Reading an antibody interface on ribosomal protein bL21

A methionine sits in a short strand of large ribosomal subunit protein bL21 from a Chloroflexota bacterium, just past an acidic loop. This patch is the target of an antibody Fv, whose chains are called VH and VL and numbered sequentially. Every structure and outcome here comes from prediction rather than measurement.

The target sequence: MGYAVFATGGKQYRVSPGDVIEVDRLDAEASGSMTFADVLLVSDEDGVHVGQPTVDGASVEASVLEHVRGRKIRIFTYRASKRRRRRMGHRQELTRVRIDSISAQPA

The starting antibody: VH: EVQLVESGGGLVQPGGSLRLSCAASGFDVGEYNMNWVRQAPGKGLEWVANISKGKSILYYVDSVRGRFTISRDNAKNSLYLQMNSLRAEDTAVYYCARSAEDDDDDDNNAFDYWGQGTLVTVSS VL: DIQMTQSPSTLSASVGDRVTITCRASQSINDNLAWYQQKPRKAPKLLIYKADNLESGVPSRFSGSGSGTEFTLTISSLQPDDFATYYCQQTKIITYTFGGGTKVEIK

This is the structural model for those sequences.
Amino acid sequence: MGYAVFATGGKQYRVSPGDVIEVDRLDAEASGSMTFADVLLVSDEDGVHVGQPTVDGASVEASVLEHVRGRKIRIFTYRASKRRRRRMGHRQELTRVRIDSISAQPA
Amino acid sequence: EVQLVESGGGLVQPGGSLRLSCAASGFDVGEYNMNWVRQAPGKGLEWVANISKGKSILYYVDSVRGRFTISRDNAKNSLYLQMNSLRAEDTAVYYCARSAEDDDDDDNNAFDYWGQGTLVTVSS
Amino acid sequence: DIQMTQSPSTLSASVGDRVTITCRASQSINDNLAWYQQKPRKAPKLLIYKADNLESGVPSRFSGSGSGTEFTLTISSLQPDDFATYYCQQTKIITYTFGGGTKVEIK
């Protein structure tokens, strides 16, 4: 089992099967599965495959473990129709996912 | 004017492959969550797959995971569904559908525009 | 997965009747419910989003209500153009599940 680097939500993640990472909140239930398709690099038994910008046919399979709230961040939001500012600390909503597998073969 | 036009349906044998296309106009396909929905003859609607806007995150219904691949080509403004290892129960009309765009923090994942569908028949 | 139970599966009505269709979610979806109309051999058409918001171009005789787990679509005075099949859909999370449909037929 090698590793991969994939991009999502403006961030990059270096992962191997079994890793747990936190990504921006996803619209999936716990145990739900998803595929990250924006893979920039895969390292496997055949070597390192670097994307330009993505590695064709590569993907990272993952499963939702839980949805969590991250550390507080300061944001300014304004909704005229609601006449409300979010003045209390905003927590970034995150999803913890387990990396199930890395595929490097075209479909 | 927003339009979605599916193509690529047809008759295929079990175990075969087929690639569906959905040509979008009037909006950029990369700026919206995009979906495939199917409807078996005489049956209801079943969501099949989703590709997230901007993130290239792919979701599938369990019955097609590992067999179908949703993809998007922003340069051609098109959505695709590669269907492999087809089974009789995959026989359906396949629609592409656009998820509505939300204001800021509000989620509206209703499907506001649909294509007219393309028929896939999987039969010996 | 969130299950969507729609009732009745078929109803017979006359032009001018008030028609009510019910949709129940297996867990709370807040207001994340859409209603669609589908005529034979045609694509579905969005009628209602976020439980009670009328999509642009949809006649005002259509209305939606409910939140949490129980939702209704009402047609205040049935017109000939309204004989069709109606589907609810939870729009909260993947897999965006549809109800089984309600066929509205001429009595």
């Amino acid at each position: 089992m090698g590793y991969a680097v994939f991009a999502t939500g403006g961030k990059q993640y270096r992962v191997s099967p079994g890793d747990v990472i936190e990504v921006d909140r996803l619209d999936a239930e716990a145990s739900g599965s998803m595929t990250f398709a924006d893979v920039l690099l895969v390292s496997d038994e055949d070597g390192v495959h670097v994307g330009q910008p993505t590695v064709d046919g590569a993907s990272v399979e993952a499963s939702v473990l839980e949805h969590v709230r991250g550390r507080k961040i300061r944001i300014f939001t304004y909704r005229a129709s609601k006449r409300r500012r979010r003045r209390m600390g905003h927590r970034q909503e995150l999803t913890r996912v387990r990396i199930d597998s890395i595929s490097a073969q075209p479909a | 004017e927003v339009q979605l036009v599916e193509s690529g349906g047809g008759l295929v044998q079990p175990g075969g492959s087929l690639r569906l296309s959905c040509a979008a106009s009037g909006f950029d396909v990369g700026e919206y969550n995009m979906n495939w929905v199917r409807q078996a003859p005489g049956k209801g609607l079943e969501w099949v797959a989703n590709i997230s806007k901007g993130k290239s995150i792919l979701y599938y219904v369990d019955s097609v995971r590992g067999r179908f691949t949703i993809s998007r080509d922003n340069a051609k403004n098109s959505l695709y569904l590669q269907m492999n290892s087809l089974r009789a129960e995959d026989t359906a009309v396949y629609y592409c559908a656009r998820s509505a765009e939300d204001d800021d923090d509000d989620d509206n994942n209703a499907f506001d525009y649909w294509g007219q569908g393309t028929l896939v028949t999987v039969s010996s | 997965d969130i299950q969507m139970t729609q009732s009745p599966s078929t109803l017979s009505a006359s032009v001018g009747d008030r028609v009510t269709i019910t949709c129940r979610a297996s867990q709370s979806i807040n207001d994340n419910l859409a209603w669609y109309q589908q005529k034979p051999r045609k694509a579905p058409k969005l009628l209602i989003y976020k439980a009670d918001n009328l999509e642009s171009g949809v006649p005002s005789r259509f209305s939606g209500s409910g939140s949490g787990t129980e939702f209704t679509l009402t047609i205040s005075s049935l017109q000939p153009d309204d004989f069709a099949t109606y589907y609810c859909q939870q729009t909260k999370i993947i897999t965006y599940t549809f109800g089984g449909g309600t066929k509205v037929e001429i009595k």

Each mutant is compared with the parent sequence, meaning the best design so far.

In CDR-H2, VH I57 rests against target M34 and F36. What does VH I57V do to predicted affinity? It lowers it sharply, and no reliable pose emerges. Valine is one carbon smaller, so it may leave this hydrophobic contact underfilled.

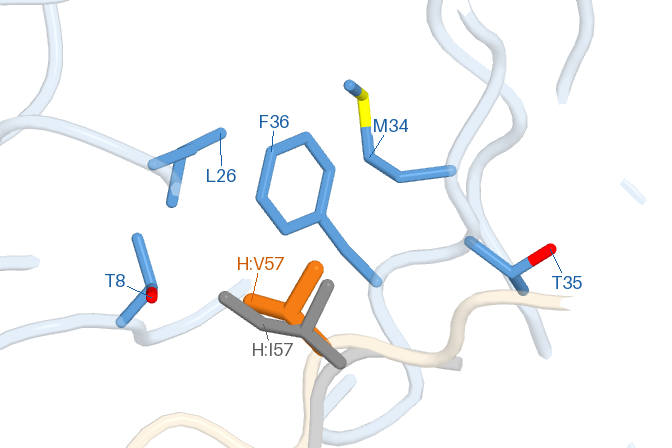
VH I57V, with the old side chain gray, the new one orange, and target T8, L26, M34, T35 and F36 blue. Here and below, any dashes link polar atoms that lie close in one sampled model; the text goes by what most predictions agree on, which may be fewer bonds.

VH S56 makes a backbone hydrogen bond with target A37 and touches target D38. After VH S56T, is the antibody expected to attach better? No, far less well, and its placement becomes uncertain. The added methyl group may crowd the paired backbones.

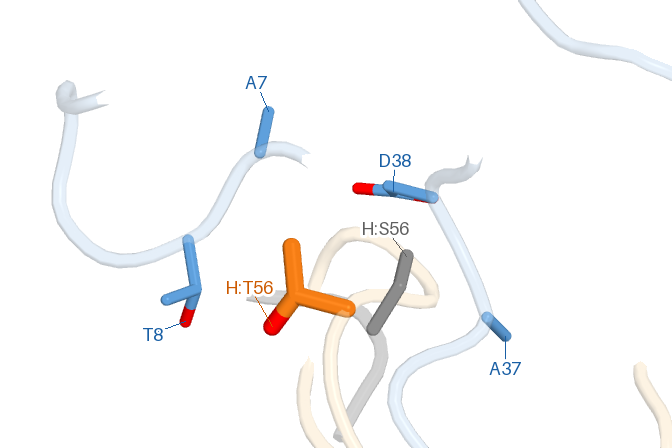
VH S56T beside target A7, T8, A37 and D38.

VH D102, in CDR-H3, has no lasting target contact. Is VH D102S enhancing, neutral or detrimental for modelled affinity? About neutral. Serine makes no steady contact either, so this charge probably matters little.

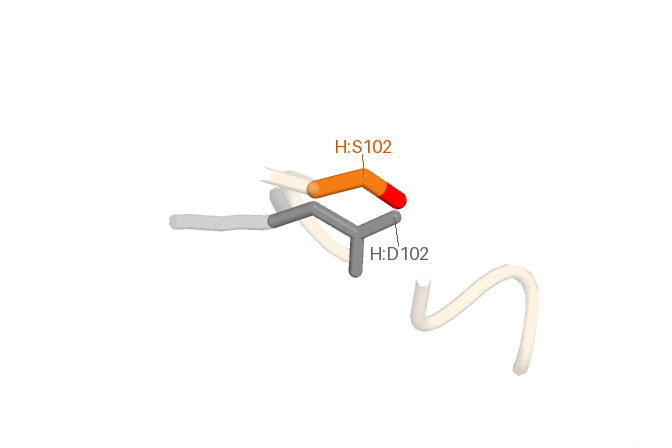
VH D102S, with no target residue near enough to draw.

VH D104 also lacks a steady partner. What does VH D104E do to computed affinity? It leaves it about unchanged, and the mutation is not kept. The longer acid still finds nothing to hold.

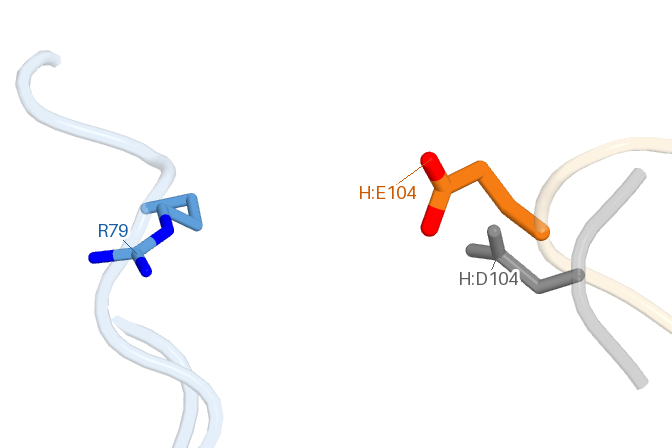
VH D104E with target R79.

VH Y59 lies against target M34, while VH D107 sits near the like charge of target D27. Does VH Y59V/D107P attach better in the prediction? Yes, and it becomes the parent sequence. VH V59 only grazes target S33, but VH P107 rests on target D27. The pose shifts, giving target D27 a hydrogen bond from VH N33 and a salt bridge from VH K53, while VH K55 gains a backbone hydrogen bond to target T8. VL D1 loses its hydrogen bond and like-charge approach to target E29, and VL I94 loses its backbone bond to target D27. Relief of repulsion between acids is a plausible reason, though neither mutation is tested alone.

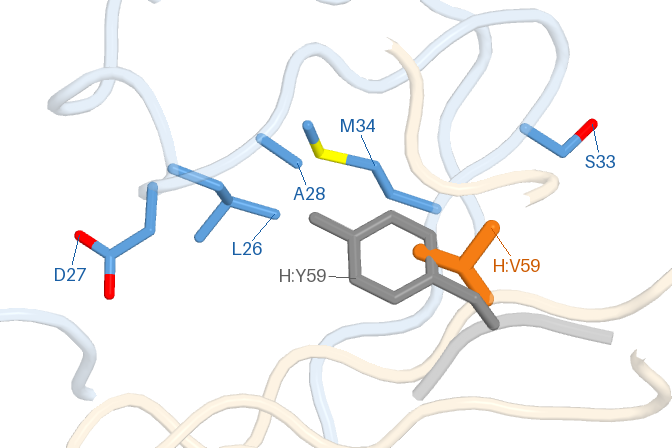
VH Y59V with target L26, D27, A28, S33 and M34.

In CDR-L3, VL I93 now only brushes target A28, E29 and S31. How would you classify the effect of VL I93L on predicted affinity? Enhancing, and the mutation is carried forward. Leucine settles against target E29, although VH S56 stops packing against target D38. Branching farther from the backbone may fit the glutamate's nonpolar stem better.

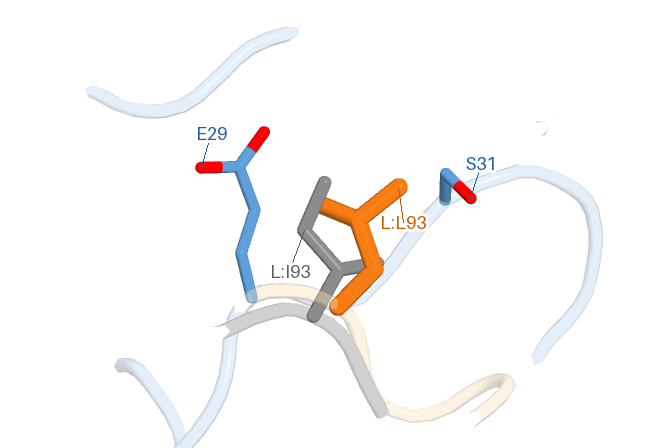
VL I93L beside target E29 and S31.

VH I57 now contacts target L26, M34 and F36, and VL L93 meets target E29. What does VH I57L/VL L93F do to modelled affinity? It lowers it greatly, leaving no trustworthy pose. Either the moved branch or the bulky ring could be responsible.

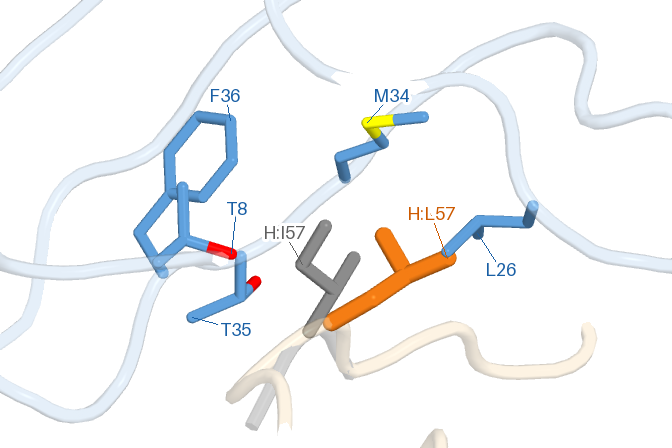
VH I57L laid onto the parent pose, with target T8, L26, M34, T35 and F36.

VL T91 makes only glancing contact with target A28. After VL T91Y, is the antibody predicted to attach better? No, much less well, and the complex cannot be placed with confidence. Tyrosine may be too large for this part of CDR-L3, but the contacts do not settle the cause.

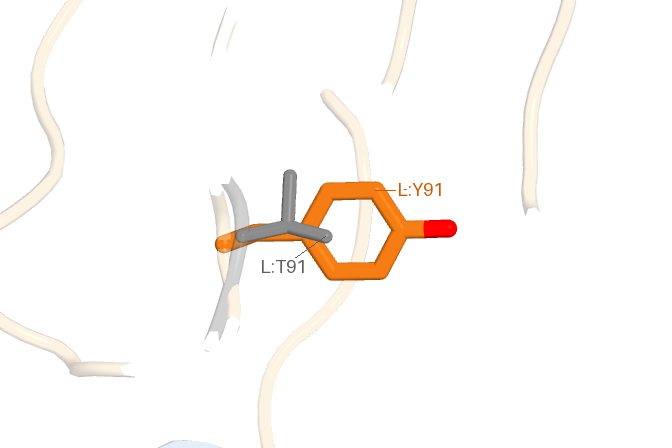
VL T91Y laid onto the parent pose, with no target residue near enough to draw.

VH I57L/VL L93I changes the isoleucine on target L26, M34 and F36 and reverts the leucine on target E29. Is it enhancing, neutral or detrimental for computed affinity? Strongly detrimental, with no dependable pose. An earlier parent sequence has a defined pose and differs from this mutant only at VH 57, which suggests that leucine fits poorly there.

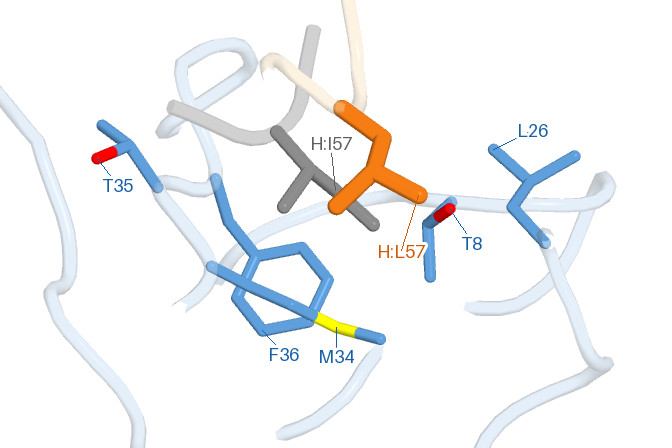
VH I57L with target T8, L26, M34, T35 and F36.

Beside VH I57 and its hydrophobic partners, VH L58 pairs its backbone with target T35 and touches target T35 and A37. What does VH I57T/L58P do to predicted affinity? It lowers it steeply, and no clear binding mode remains. Threonine brings a hydroxyl to a greasy patch, while proline lacks the backbone NH used in strand pairing. Either could do harm.

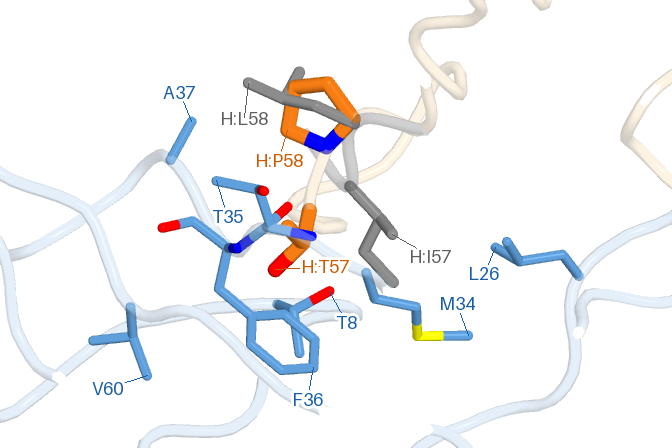
VH I57T/L58P laid onto the parent pose, with target residues including L26, M34, T35, F36 and A37.

VH I57L/VL L93H again alters the side chains on the target's hydrophobic patch and on its E29. Does the modelled antibody attach better? No, far less well, and its position is unresolved. Every mutant containing VH I57L has fared this way, so histidine's own effect cannot be read.

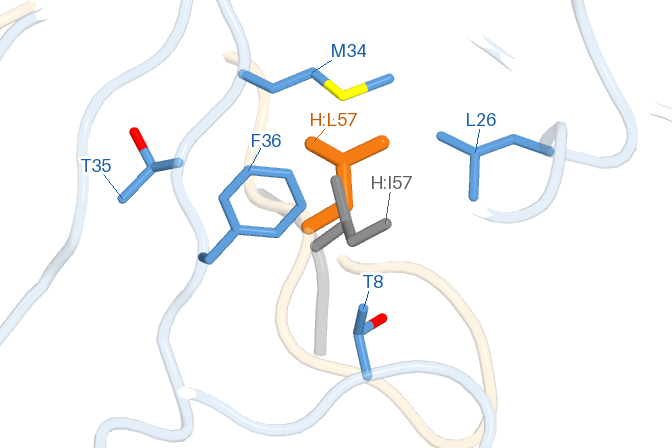
VH I57L overlaid on the parent pose near target T8, L26, M34, T35 and F36.

VH G54 just reaches target G9. How would you classify VH G54D for predicted affinity? Strongly detrimental. The aspartate hydrogen-bonds to the backbone of target G9, and VH S56 gains a hydrogen bond and packing with target T8. However, the salt bridge from VH K53 to target D27 disappears, as do the hydrogen bonds from VH K55 to target T8 and VH S56 to target D38. The losses apparently outweigh the gains.

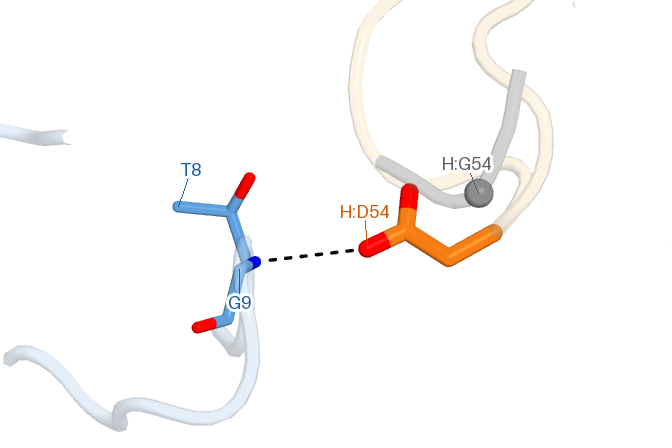
VH G54D beside target T8 and G9.

VH I57T alone replaces the side chain lying on target L26, M34 and F36. What does it do to computed affinity? It lowers it greatly, with no convincing pose. Threonine is thus harmful even without the neighboring proline, probably because it is smaller and more polar than isoleucine.

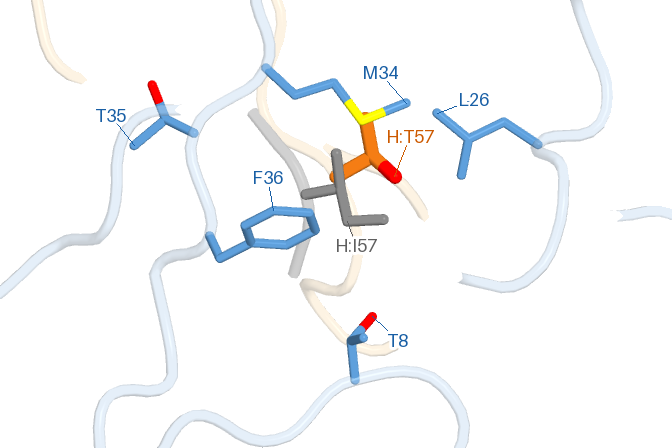
VH I57T laid onto the parent pose, with target T8, L26, M34, T35 and F36.

VL L93 leans on target E29. After VL L93V, is the antibody expected to attach better? No, much less well, and no reliable complex is found. Valine is shorter and, like isoleucine, branches next to the backbone, so it may lack leucine's reach.

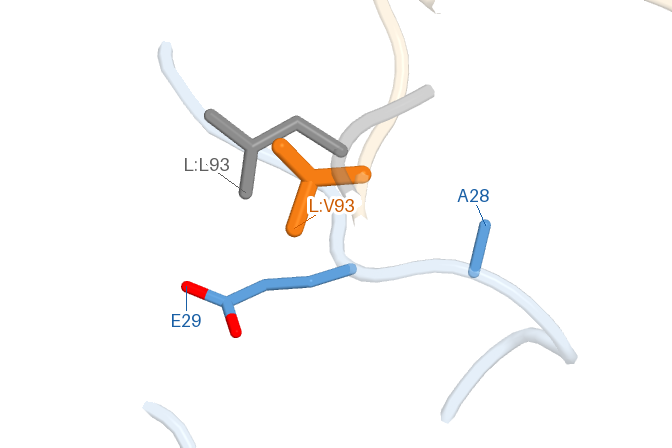
VL L93V laid onto the parent pose, with target A28 and E29.

VH V59 only skims target S33. Is VH V59F enhancing, neutral or detrimental for modelled affinity? Enhancing, and this mutant becomes the parent sequence. The ring lies against target L26, A30 and M34. Burying more nonpolar surface seems to repay the loss of the hydrogen bonds from VH K55 to target T8 and VH S56 to target D38.

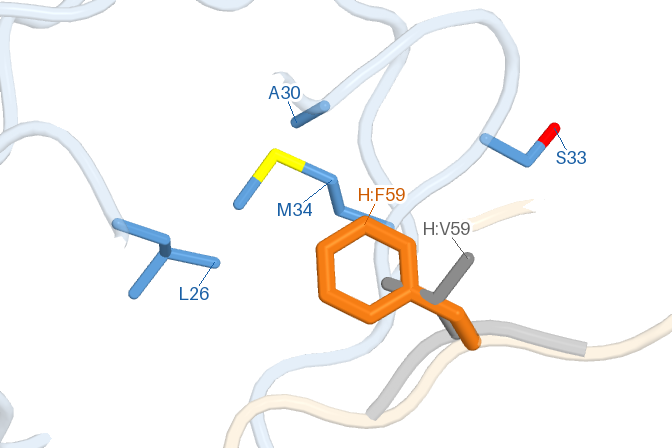
VH V59F with target L26, A30, S33 and M34.

VH I57 still covers target L26, M34 and F36, whereas VL T95 has no steady contact. What does VH I57V/VL T95P do to predicted affinity? It lowers it sharply. Valine keeps the same partners and proline finds none, but the pose shifts. VH N33 and K53 lose their bonds to target D27, and VH K55 leaves target G9. VL L93 gains contact with target D27, and VL D1 makes a backbone hydrogen bond to target E29, bringing like charges together. VH I57V is harmful alone in the starting antibody, though proline may also contribute by reshaping CDR-L3.

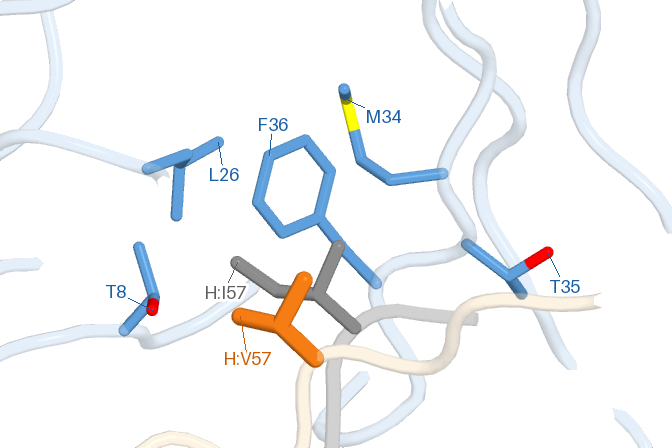
VH I57V with target T8, L26, M34, T35 and F36.

Neither VH E31, in CDR-H1, nor VH G54 steadily touches the target in this parent sequence. Does VH E31I/G54D attach better in the prediction? No, less well. The isoleucine finds no partner, and the aspartate grazes target T8 and G9. As the pose shifts, VH S56 engages target T8 and VH F59 reaches target A28, but VH N33 and K53 release target D27 and VH K55 leaves target G9. Both mutants carrying VH G54D lose the salt bridge, which suggests that an acid beside VH K53 disturbs it, although VH E31I is not tested alone.

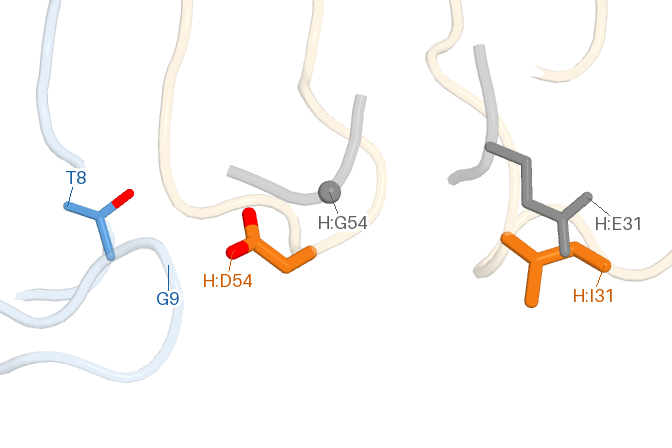
VH E31I/G54D with target T8 and G9.

The best design is therefore the VH V59F mutant. Relative to the start it carries VH Y59F/D107P and VL I93L, and it is predicted to bind far better, with a confidently modelled interface.

Its sequence: VH: EVQLVESGGGLVQPGGSLRLSCAASGFDVGEYNMNWVRQAPGKGLEWVANISKGKSILFYVDSVRGRFTISRDNAKNSLYLQMNSLRAEDTAVYYCARSAEDDDDDPNNAFDYWGQGTLVTVSS VL: DIQMTQSPSTLSASVGDRVTITCRASQSINDNLAWYQQKPRKAPKLLIYKADNLESGVPSRFSGSGSGTEFTLTISSLQPDDFATYYCQQTKLITYTFGGGTKVEIK

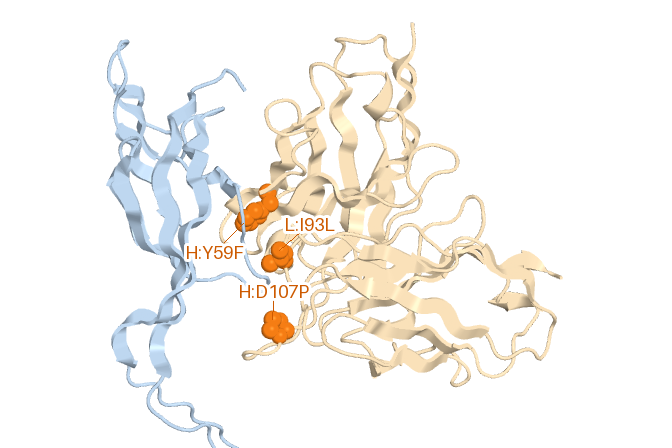
The final complex, with the target pale blue, the antibody pale orange, and side chains that differ from the start as orange spheres.

What, then, does this target want? The predictions favor a CDR-H2 that pairs backbones with it, VH S56 with target A37 and VH L58 with target T35. They also favor covering the nonpolar patch around target L26 and M34 with isoleucine at VH 57 and phenylalanine at VH 59.

At the acidic loop, they favor a hydrogen-bonding VH N33 and a positive VH K53 facing target D27. These contacts appear with the double mutant that removes the acid at VH 107. Leucine at VL 93 suits target E29, whose backbone pairs with VL K92 and I94, while the VL I94 side chain spreads across the loop.

The predictions disfavor smaller, polar or differently branched residues at VH 57, threonine at VH 56, aspartate at VH 54, tyrosine at VL 91 and valine at VL 93. Prolines at VH 58 and VL 95 remain suspect but are never tested alone, and the mutations tried at VH 102 and 104 make little difference.